Designing a minibinder against a Bacillota ferritin

The target is ferritin from Bacillota, with this sequence: MVPPHQMDEVCTLDERLLVLREDLIGELAAINQYQRHAMETMDPRLREIFCRNMNDEKEHVAELMHAIMMLDPVQHRRMMEMMGQMPGMPPLPPLPPGSPGMPGGPGTTPYGLAVEEGKKK

The starting minibinder has this sequence: PMTPSEQRRARRIVRRAAAQAIEYMRDTGDSMADVVRLFASYHAPVVPMDEAEFAVELRAAVEEQLRS

Computed backbone of the complex, before any changes:
């Protein structure tokens, strides 16, 4: 049986992660749709628009992945491990103080109150 | 109904599409009705809106941006 505080790290059940992941799925689907449109159109003006939109969505993907990693310690560690294997790549930012599973963290607010206070309303 | 996050994303996409539609109309000389129909067909699948809903919002956004 996993100790109670390690259960929080092993199984991060923050419902905000569900919302963020659903949003991420939508952004990735949009990227694929814009790529298909760019590949199908014969109009270079439309192709440029689709390519620009696709790249804009990649920025939103990065923002969502960053937010997921800040709320999910396991996901954060796996990304840091992956980035550490890529020479010349800077490491990801460390987890915020008080993240679940961190020594000395409060363990009381996995959501990061400042990030979520206005969103639920 | 869309969640608040989906609503914000849809509004962003509609506004971006409107700016691009205006540039496209200026570049091609195509009518607003034709460009709105074309752009709605490409952009509506990217959000949880049907094509007709997107076209209404897109036309409104184009008209608003042309006024500013």
């Amino acid at each position: 049986m996993v100790p109670p505080h390690q259960m929080d790290e092993v199984c991060t059940l923050d419902e905000r992660l569900l919302v963020l992941r659903e949003d991420l799925i939508g952004e990735l689907a949009a990227i694929n749709q814009y790529q298909r449109h760019a590949m199908e159109t014969m109009d270079p003006r439309l192709r440029e628009i689709f390519c620009r939109n696709m790249n804009d969505e990649k920025e939103h993907v990065a923002e969502l992945m960053h937010a997921i990693m800040m709320l999910d310690p396991v996901q954060h560690r796996r990304m840091m491990e992956m980035m550490g294997q890529m020479p010349g790549m800077p490491p990801l930012p460390p987890l915020p103080p008080g993240s679940p599973g961190m020594p000395g963290g409060p363990g009381t607010t996995p959501y990061g109150l400042a990030v979520e206070e206005g969103k639920k309303k | 109904p869309m969640t608040p996050s989906e609503q914000r994303r849809a509004r962003r996409i509609v506004r971006r599409a409107a700016a691009q539609a205006i540039e496209y109309m200026r570049d091609t000389g195509d009518s607003m009705a034709d460009v709105v129909r074309l752009f709605a067909s490409y952009h509506a699948p990217v959000v949880p809106m049907d094509e007709a809903e997107f076209a209404v919002e897109l036309r409104a956004a184009v008209e608003e941006q042309l006024r500013s």

Every structure and binding effect here is a computer prediction rather than a measurement.

Q: How would predicted binding shift if the starting binder, the first baseline, took on D27→L?

A: It would probably not shift. Binder D27, in helix 1, rests against target R45, and leucine does the same. The aspartate forms no salt bridge with that arginine, which may be why its charge is dispensable. The baseline keeps D27.

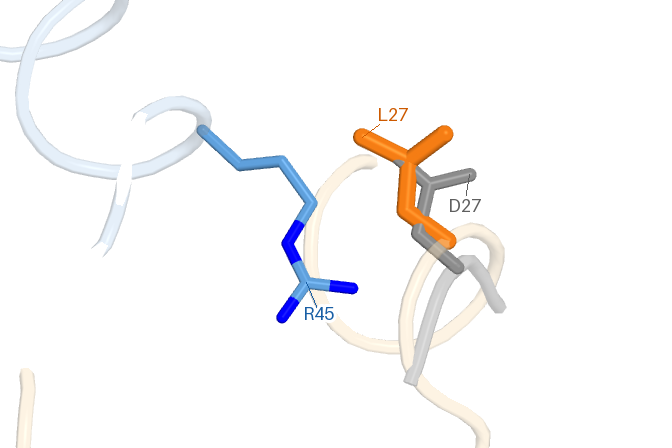
Binder D27→L beside target R45, with the old side chain in gray, the new one in orange and the target in blue. Throughout, dashed lines are the polar contacts of just the one model drawn; the discussion ignores those that don't recur across predictions.

Q: Evaluate E6→R together with Y42→M: is the mutant predicted to be a better binder, a worse binder or equivalent?

A: A worse binder, by prediction. Binder E6, in helix 1, has no lasting contact with the target. Binder Y42, in helix 2, lies against target H37, L46 and F50 and makes a backbone hydrogen bond to H37. The mutant cannot be placed reliably on the target, so its contacts are unknown. Losing the ring is a plausible cause, but the substitutions cannot be judged separately. Both are dropped.

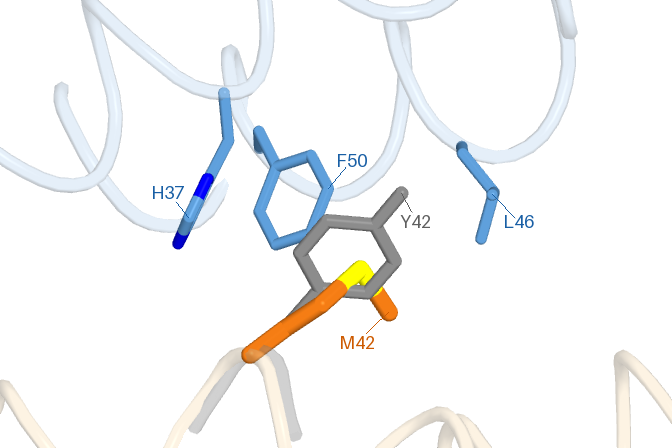
Binder Y42→M with target H37, L46 and F50.

Q: Suppose someone swapped in R9→F and Y42→M. Would that be an upgrade for predicted binding?

A: No, a predicted downgrade. Binder R9, in helix 1, lies against target E27 and forms a salt bridge with it, which phenylalanine cannot do. Methionine again replaces the ring beside target H37, L46 and F50, and again the binding arrangement is uncertain. Suspicion falls on the shared Y42→M, though it is not tested alone. The baseline stands.

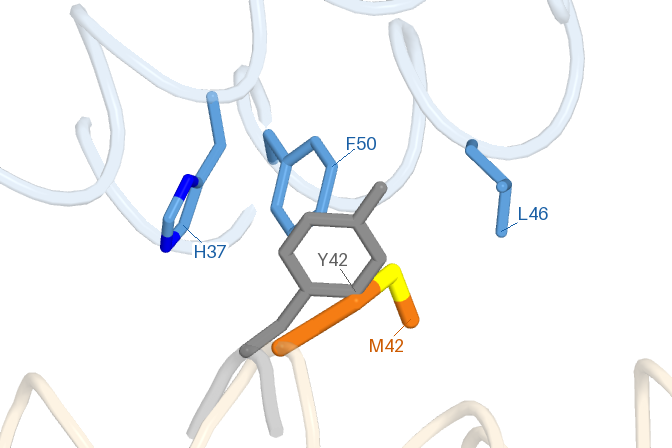
The Y42→M substitution of this mutant, near target H37, L46 and F50.

Q: Gain, loss or no change in predicted binding from F39→Y?

A: A predicted loss. Binder F39, in helix 2, sits against the hydrophobic target residues L46 and I49. Tyrosine adds a hydroxyl, which may be costly to bury there without a hydrogen-bond partner. That remains a guess, because the mutant has no dependable modelled position on the target. F39 stays.

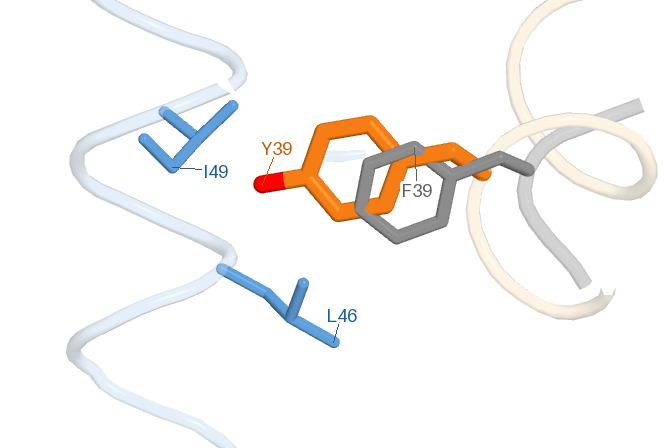
Binder F39→Y next to target L46 and I49.

Q: Is the H43→E mutant expected to be a poorer binder than the baseline?

A: No, it is expected to be a better one. Binder H43, in helix 2, leans on target Y34 and hydrogen-bonds to it. Glutamate keeps both interactions and adds a hydrogen bond to target N53, while binder L38 comes into contact with target L46. A carboxylate is a strong hydrogen-bond acceptor and may suit the tyrosine hydroxyl and its polar surroundings better than histidine does. H43→E enters the baseline.

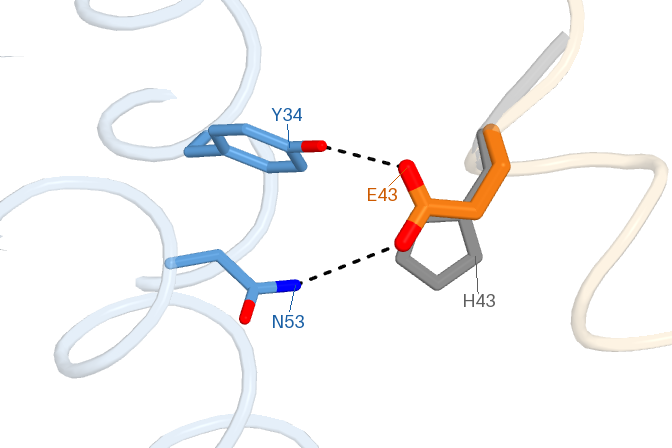
Binder H43→E with target Y34 and N53.

Q: Does Q20→N weaken or strengthen modelled binding?

A: It strengthens modelled binding. Binder Q20, in helix 1, touches target I49 and hydrogen-bonds to target N53. Asparagine preserves these contacts and also hydrogen-bonds to target R52. The same amide on a shorter, less flexible side chain seems to fit better between these polar partners. The baseline now carries Q20→N along with H43→E.

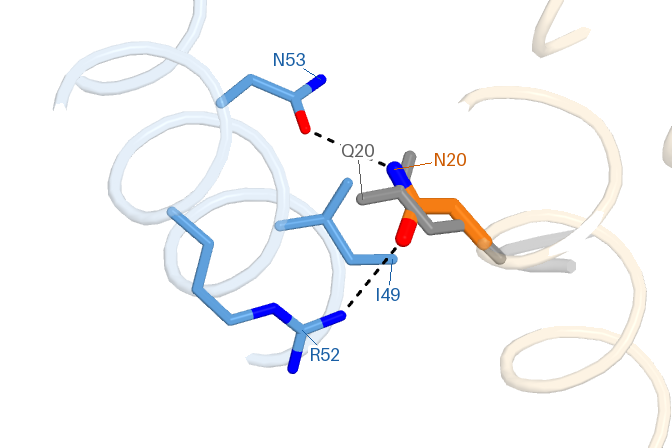
Binder Q20→N among target I49, R52 and N53.

Q: How would predicted binding shift if the binder took on R16→S?

A: It is predicted to weaken greatly. Binder R16, in helix 1, forms salt bridges with target D56 and E57, hydrogen-bonds to target Y34 and N53, and lies along N53. Serine only grazes N53. It evidently lacks the reach and charge to serve this acidic, polar patch, and a new contact between binder R9 and target G26 does not compensate. R16 stays.

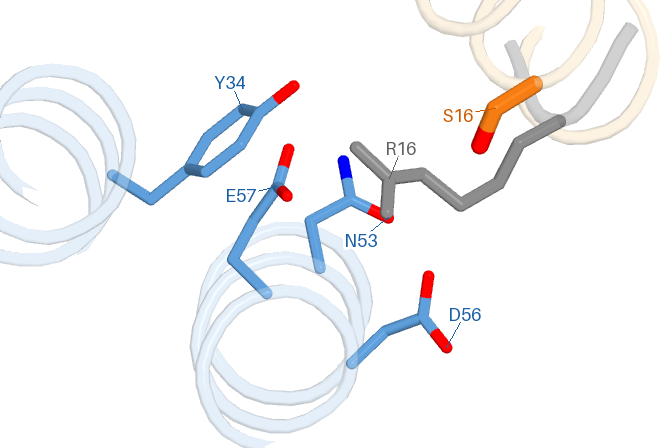
Binder R16→S with target Y34, N53, D56 and E57.

Q: Evaluate E43→Y: is it predicted to give a better binder, a worse binder or an equivalent one?

A: A far worse binder, by prediction. Tyrosine presses against target Y34, F50 and N53 and keeps the hydrogen bond to N53, but loses the one glutamate makes to Y34. Elsewhere, binder R16 loses its hydrogen bond to target N53, and binder L38 and F39 part from target L46 and I49, respectively. The bulky ring probably crowds the site and unsettles its neighbours. The baseline keeps E43.

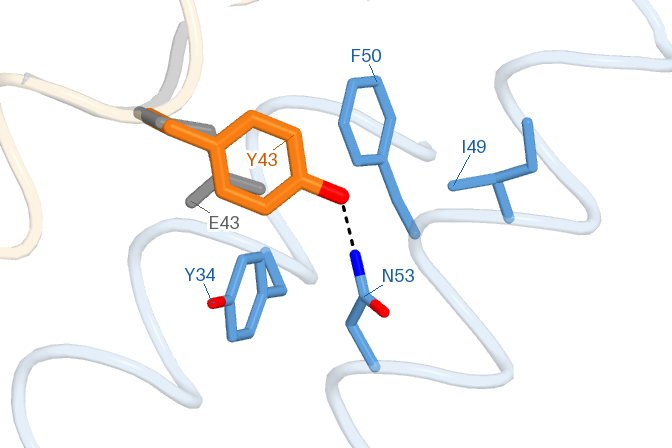
Binder E43→Y, with the old binder laid onto the new pose, beside target Y34, I49, F50 and N53.

Q: Suppose someone swapped in R9→M. Would that be an upgrade for predicted binding?

A: No, the prediction is more of a wash. In the baseline, binder R9 rests on target E27, forms a salt bridge with it and hydrogen-bonds to the backbone of target G26. Methionine gives up the polar bonds but lies against both residues, and binder Y42 regains a contact with target L46 that this baseline lacks. The added packing may offset the lost bonds. The substitution is not adopted here.

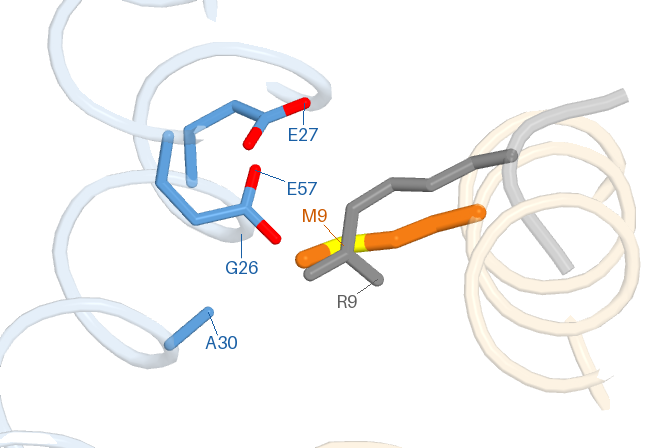
Binder R9→M with target G26, E27, A30 and E57.

Q: Gain, loss or no change in predicted binding from E23→S?

A: A predicted loss. Binder E23, in helix 1, forms a salt bridge with target R52, whereas serine makes no persistent contact. The hydrogen bond from binder N20 to target R52 also disappears, suggesting that the glutamate both attracts the arginine and holds it where the asparagine can reach it. E23 stays.

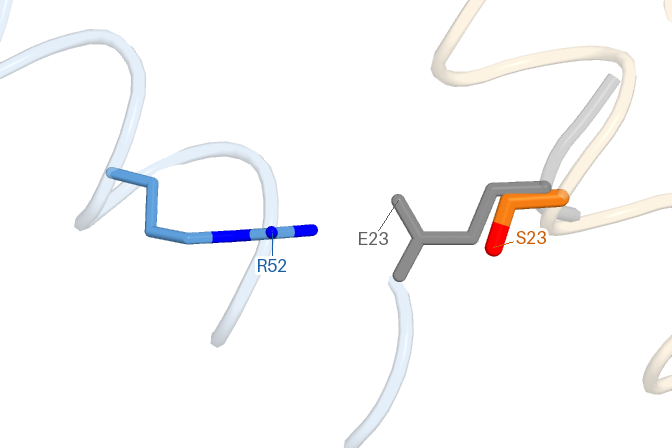
Binder E23→S beside target R52.

Q: Is the R12→E mutant expected to be a poorer binder than the baseline?

A: Yes, it is expected to be much poorer. Binder R12, in helix 1, forms salt bridges with target E27 and E57, and both touches and hydrogen-bonds to target H60. Glutamate holds none of these contacts, and its negative charge is probably repelled by the acidic patch. Binder R9 picks up a salt bridge to target E57, but binder R16 loses its hydrogen bond to target N53. The baseline keeps R12.

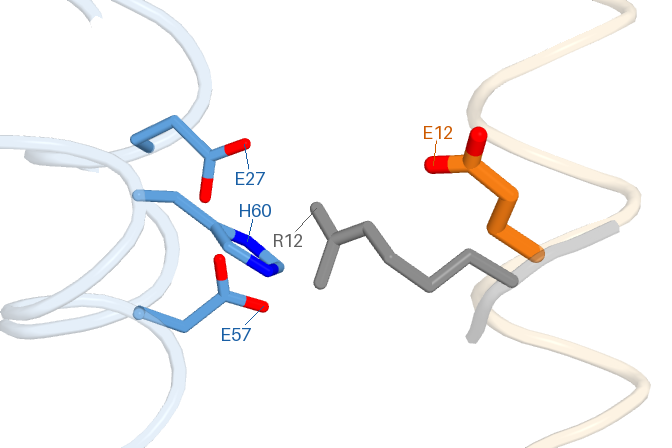
Binder R12→E with target E27, E57 and H60.

Q: Does Y42→D weaken or strengthen modelled binding?

A: It weakens modelled binding severely. Aspartate still touches target H37 and F50, but the backbone hydrogen bond to H37 is gone and the binder shifts on the target. A short, charged side chain is probably a poor replacement for a broad ring on this largely nonpolar surface. The substitution is dropped.

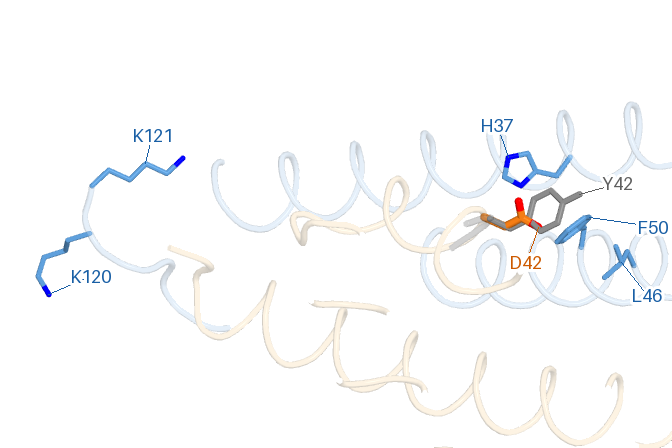
Binder Y42→D with target H37, L46, F50, K120 and K121.

Q: How would predicted binding shift if the binder took on Y42→F?

A: It is predicted to stay about level. Phenylalanine keeps a ring against target H37 and F50 and also reaches target L46, though the backbone hydrogen bond to H37 is lost. This suggests that the aromatic ring matters more than either the hydroxyl or that bond. With no clear gain, the baseline keeps Y42.

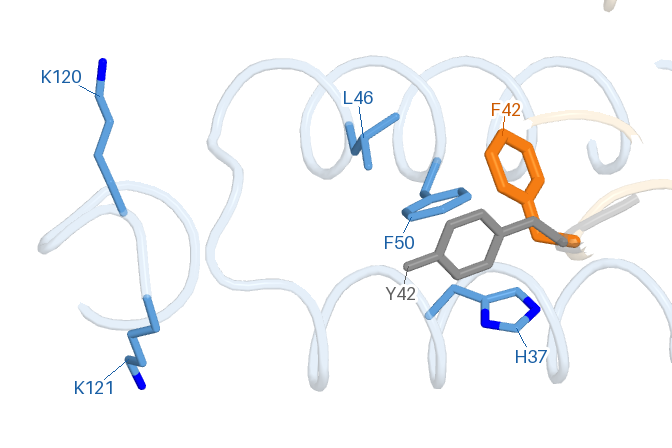
Binder Y42→F near target H37, L46, F50, K120 and K121.

Q: Evaluate Y42→E: is it predicted to give a better binder, a worse binder or an equivalent one?

A: The prediction is a far worse binder. Glutamate retains the contacts with target H37 and F50 and the backbone hydrogen bond to H37, and even adds a further hydrogen bond to H37, so the contacts alone do not explain the result. As with aspartate, the likely cost is taking a charge out of water and putting it where a ring sat. Y42 stays.

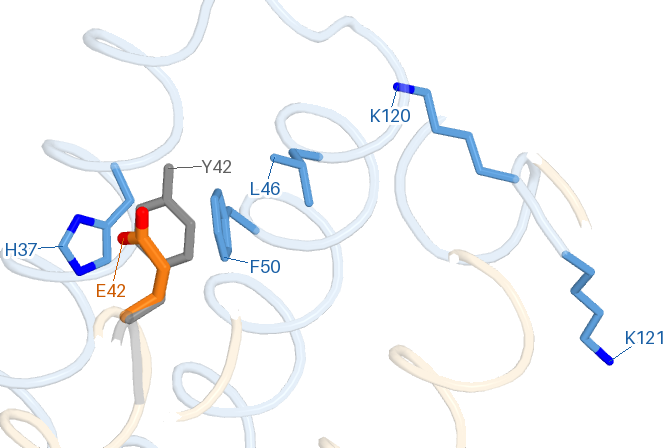
Binder Y42→E alongside target H37, L46, F50, K120 and K121.

Q: Suppose someone swapped in Y42→L and A60→R. Would that be an upgrade for predicted binding?

A: No, a predicted downgrade. Leucine keeps the tyrosine's contacts with target H37 and F50, including the backbone hydrogen bond. Binder position 60, in helix 3, has no stable target contact as either alanine or arginine. The contacts therefore offer no explanation. Leucine may cover the surface less well than a flat ring, but an indirect effect of A60→R cannot be excluded. Neither is kept.

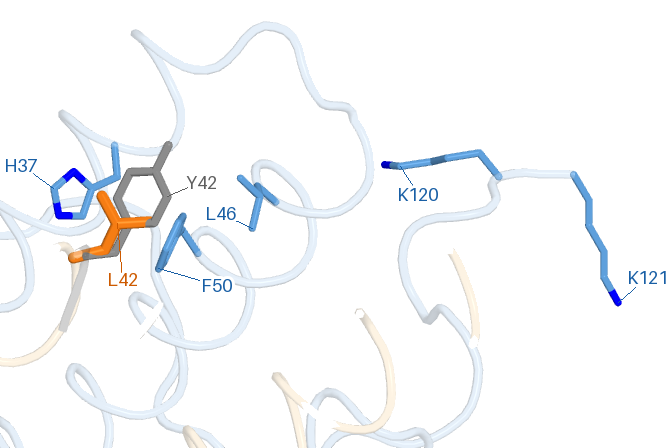
Binder Y42→L with target H37, L46, F50, K120 and K121.

Q: Gain, loss or no change in predicted binding from R9→M together with P45→V?

A: A predicted gain. Methionine again trades the arginine's polar bonds for packing against target G26 and E27. In helix 2, binder P45 only brushes target Q33, while valine settles against it. Binder R8 gains a salt bridge to target D23 and binder Y42 reaches target L46, although binder E43 loses its hydrogen bond to target N53.

Since R9→M alone is neutral on the same baseline, the gain points to P45→V, by itself or in concert with the methionine. Valine may help through closer contact or by removing proline's constraint on the helix. Both substitutions enter the baseline.

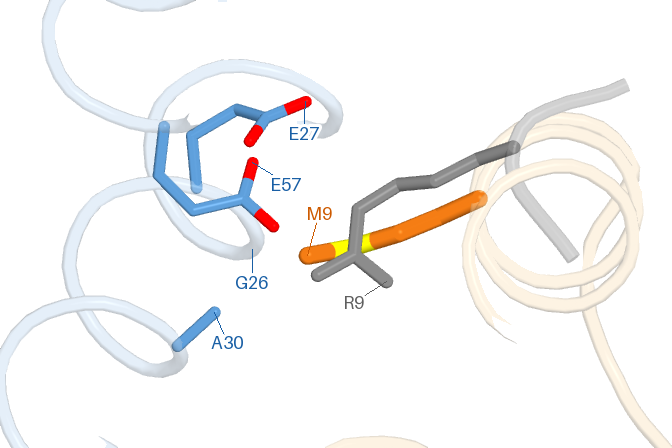
The R9→M substitution of this mutant, near target G26, E27, A30 and E57.

Q: Is the E43→V mutant expected to be a poorer binder than the baseline?

A: Yes, it is expected to be far poorer. Binder E43 lies against target Y34 and hydrogen-bonds to it, a bond that valine's short, nonpolar side chain cannot make. The mutant's placement is too uncertain to give new contacts. Still, tyrosine at this position also loses that bond and fares badly, which suggests that target Y34 needs a well-placed polar partner. E43 stays.

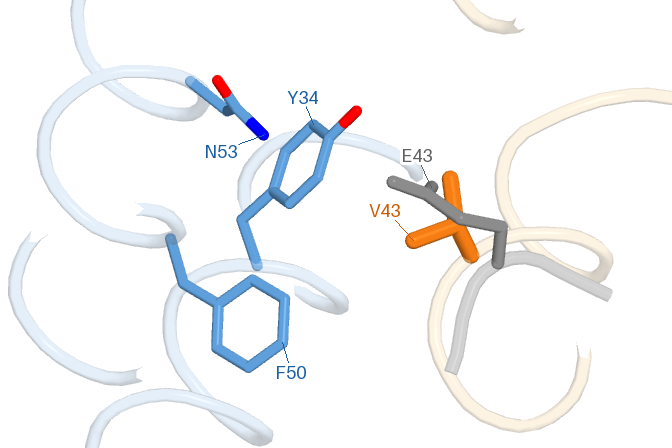
Binder E43→V with target Y34, F50 and N53.

Q: Does V46→L weaken or strengthen modelled binding?

A: It weakens modelled binding sharply. Binder V46, in helix 2, nestles against target A30, Q33 and Y34, and leucine touches the same residues. The losses appear elsewhere: binder R16 gives up its hydrogen bond to target N53 and its salt bridge to target D56, and binder N20 no longer bonds to target R52. The larger side chain may act as a wedge in a snug site, disturbing the polar contacts of helix 1. The baseline keeps V46.

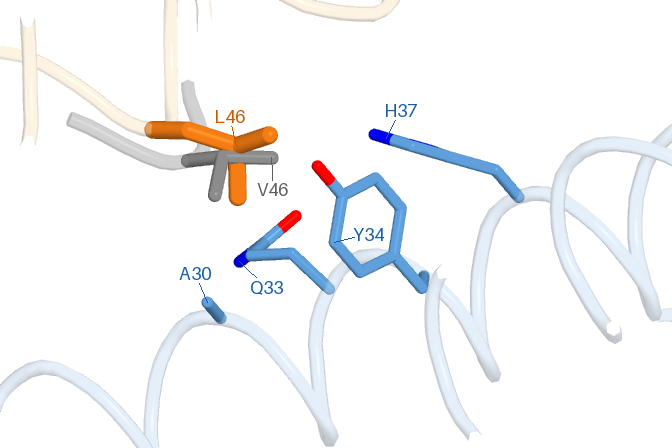
Binder V46→L among target A30, Q33, Y34 and H37.

Q: How would predicted binding shift if the binder took on R12→H?

A: It is predicted to weaken. Histidine still rests against target H60 but loses the hydrogen bond to it and the salt bridges to target E27 and E57. A contact gained between binder D27 and target R45 does not make up the difference. Shorter and mostly uncharged, histidine probably forfeits arginine's attraction without adding the repulsion that glutamate would bring. R12 stays.

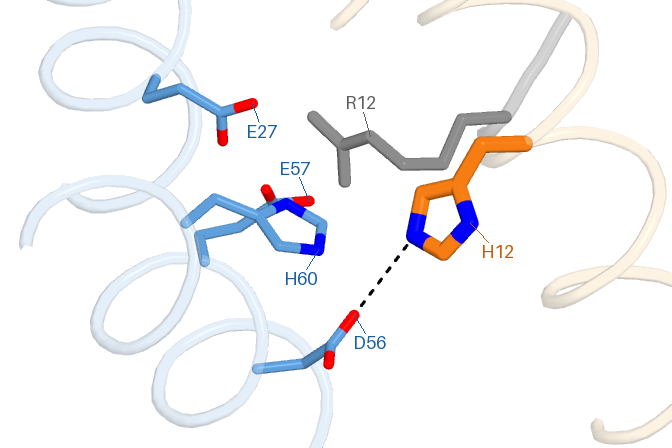
Binder R12→H with target E27, D56, E57 and H60.

The best design overall carries R9→M, Q20→N, H43→E and P45→V, and is predicted to bind far better than the starting binder. Its sequence is: PMTPSEQRMARRIVRRAAANAIEYMRDTGDSMADVVRLFASYEAVVVPMDEAEFAVELRAAVEEQLRS

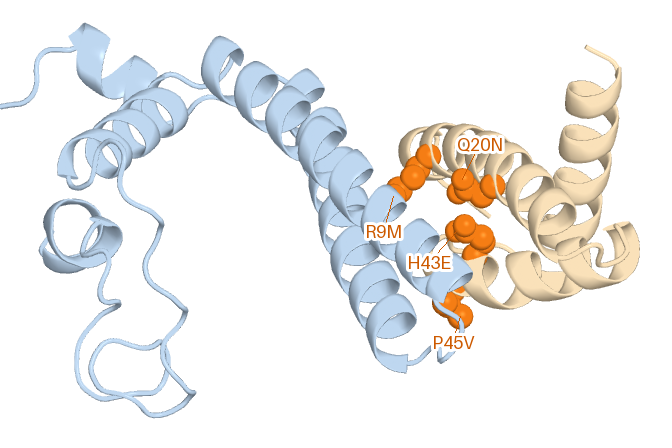
The whole final complex, with the target in pale blue, the binder in pale orange and the side chains that differ from the start as orange spheres.

On binder helix 1, the predictions favor side chains that match the target's charges. Arginines at binder positions 12 and 16 reach the acidic patch of target E27, D56 and E57, while binder N20 and E23 together engage target R52. Binder position 9 accepts arginine or methionine. Binder S5 and R8 meet target D23, and binder Y24 and T28 meet the region around target R45, but their importance is untested.

On binder helix 2, the predictions favor close nonpolar packing around a polar anchor. That means phenylalanine at binder position 39 against target L46 and I49, tyrosine or phenylalanine at 42 against target H37 and F50, and glutamate at 43 bonded to target Y34. Valine suits binder position 46, and also 45, at least alongside M9. They disfavor shortening or reversing the charge of binder R12, trimming binder R16 or E23 to serine, adding a hydroxyl at 39, placing an acid at 42, putting tyrosine or valine at 43, and enlarging 46 to leucine.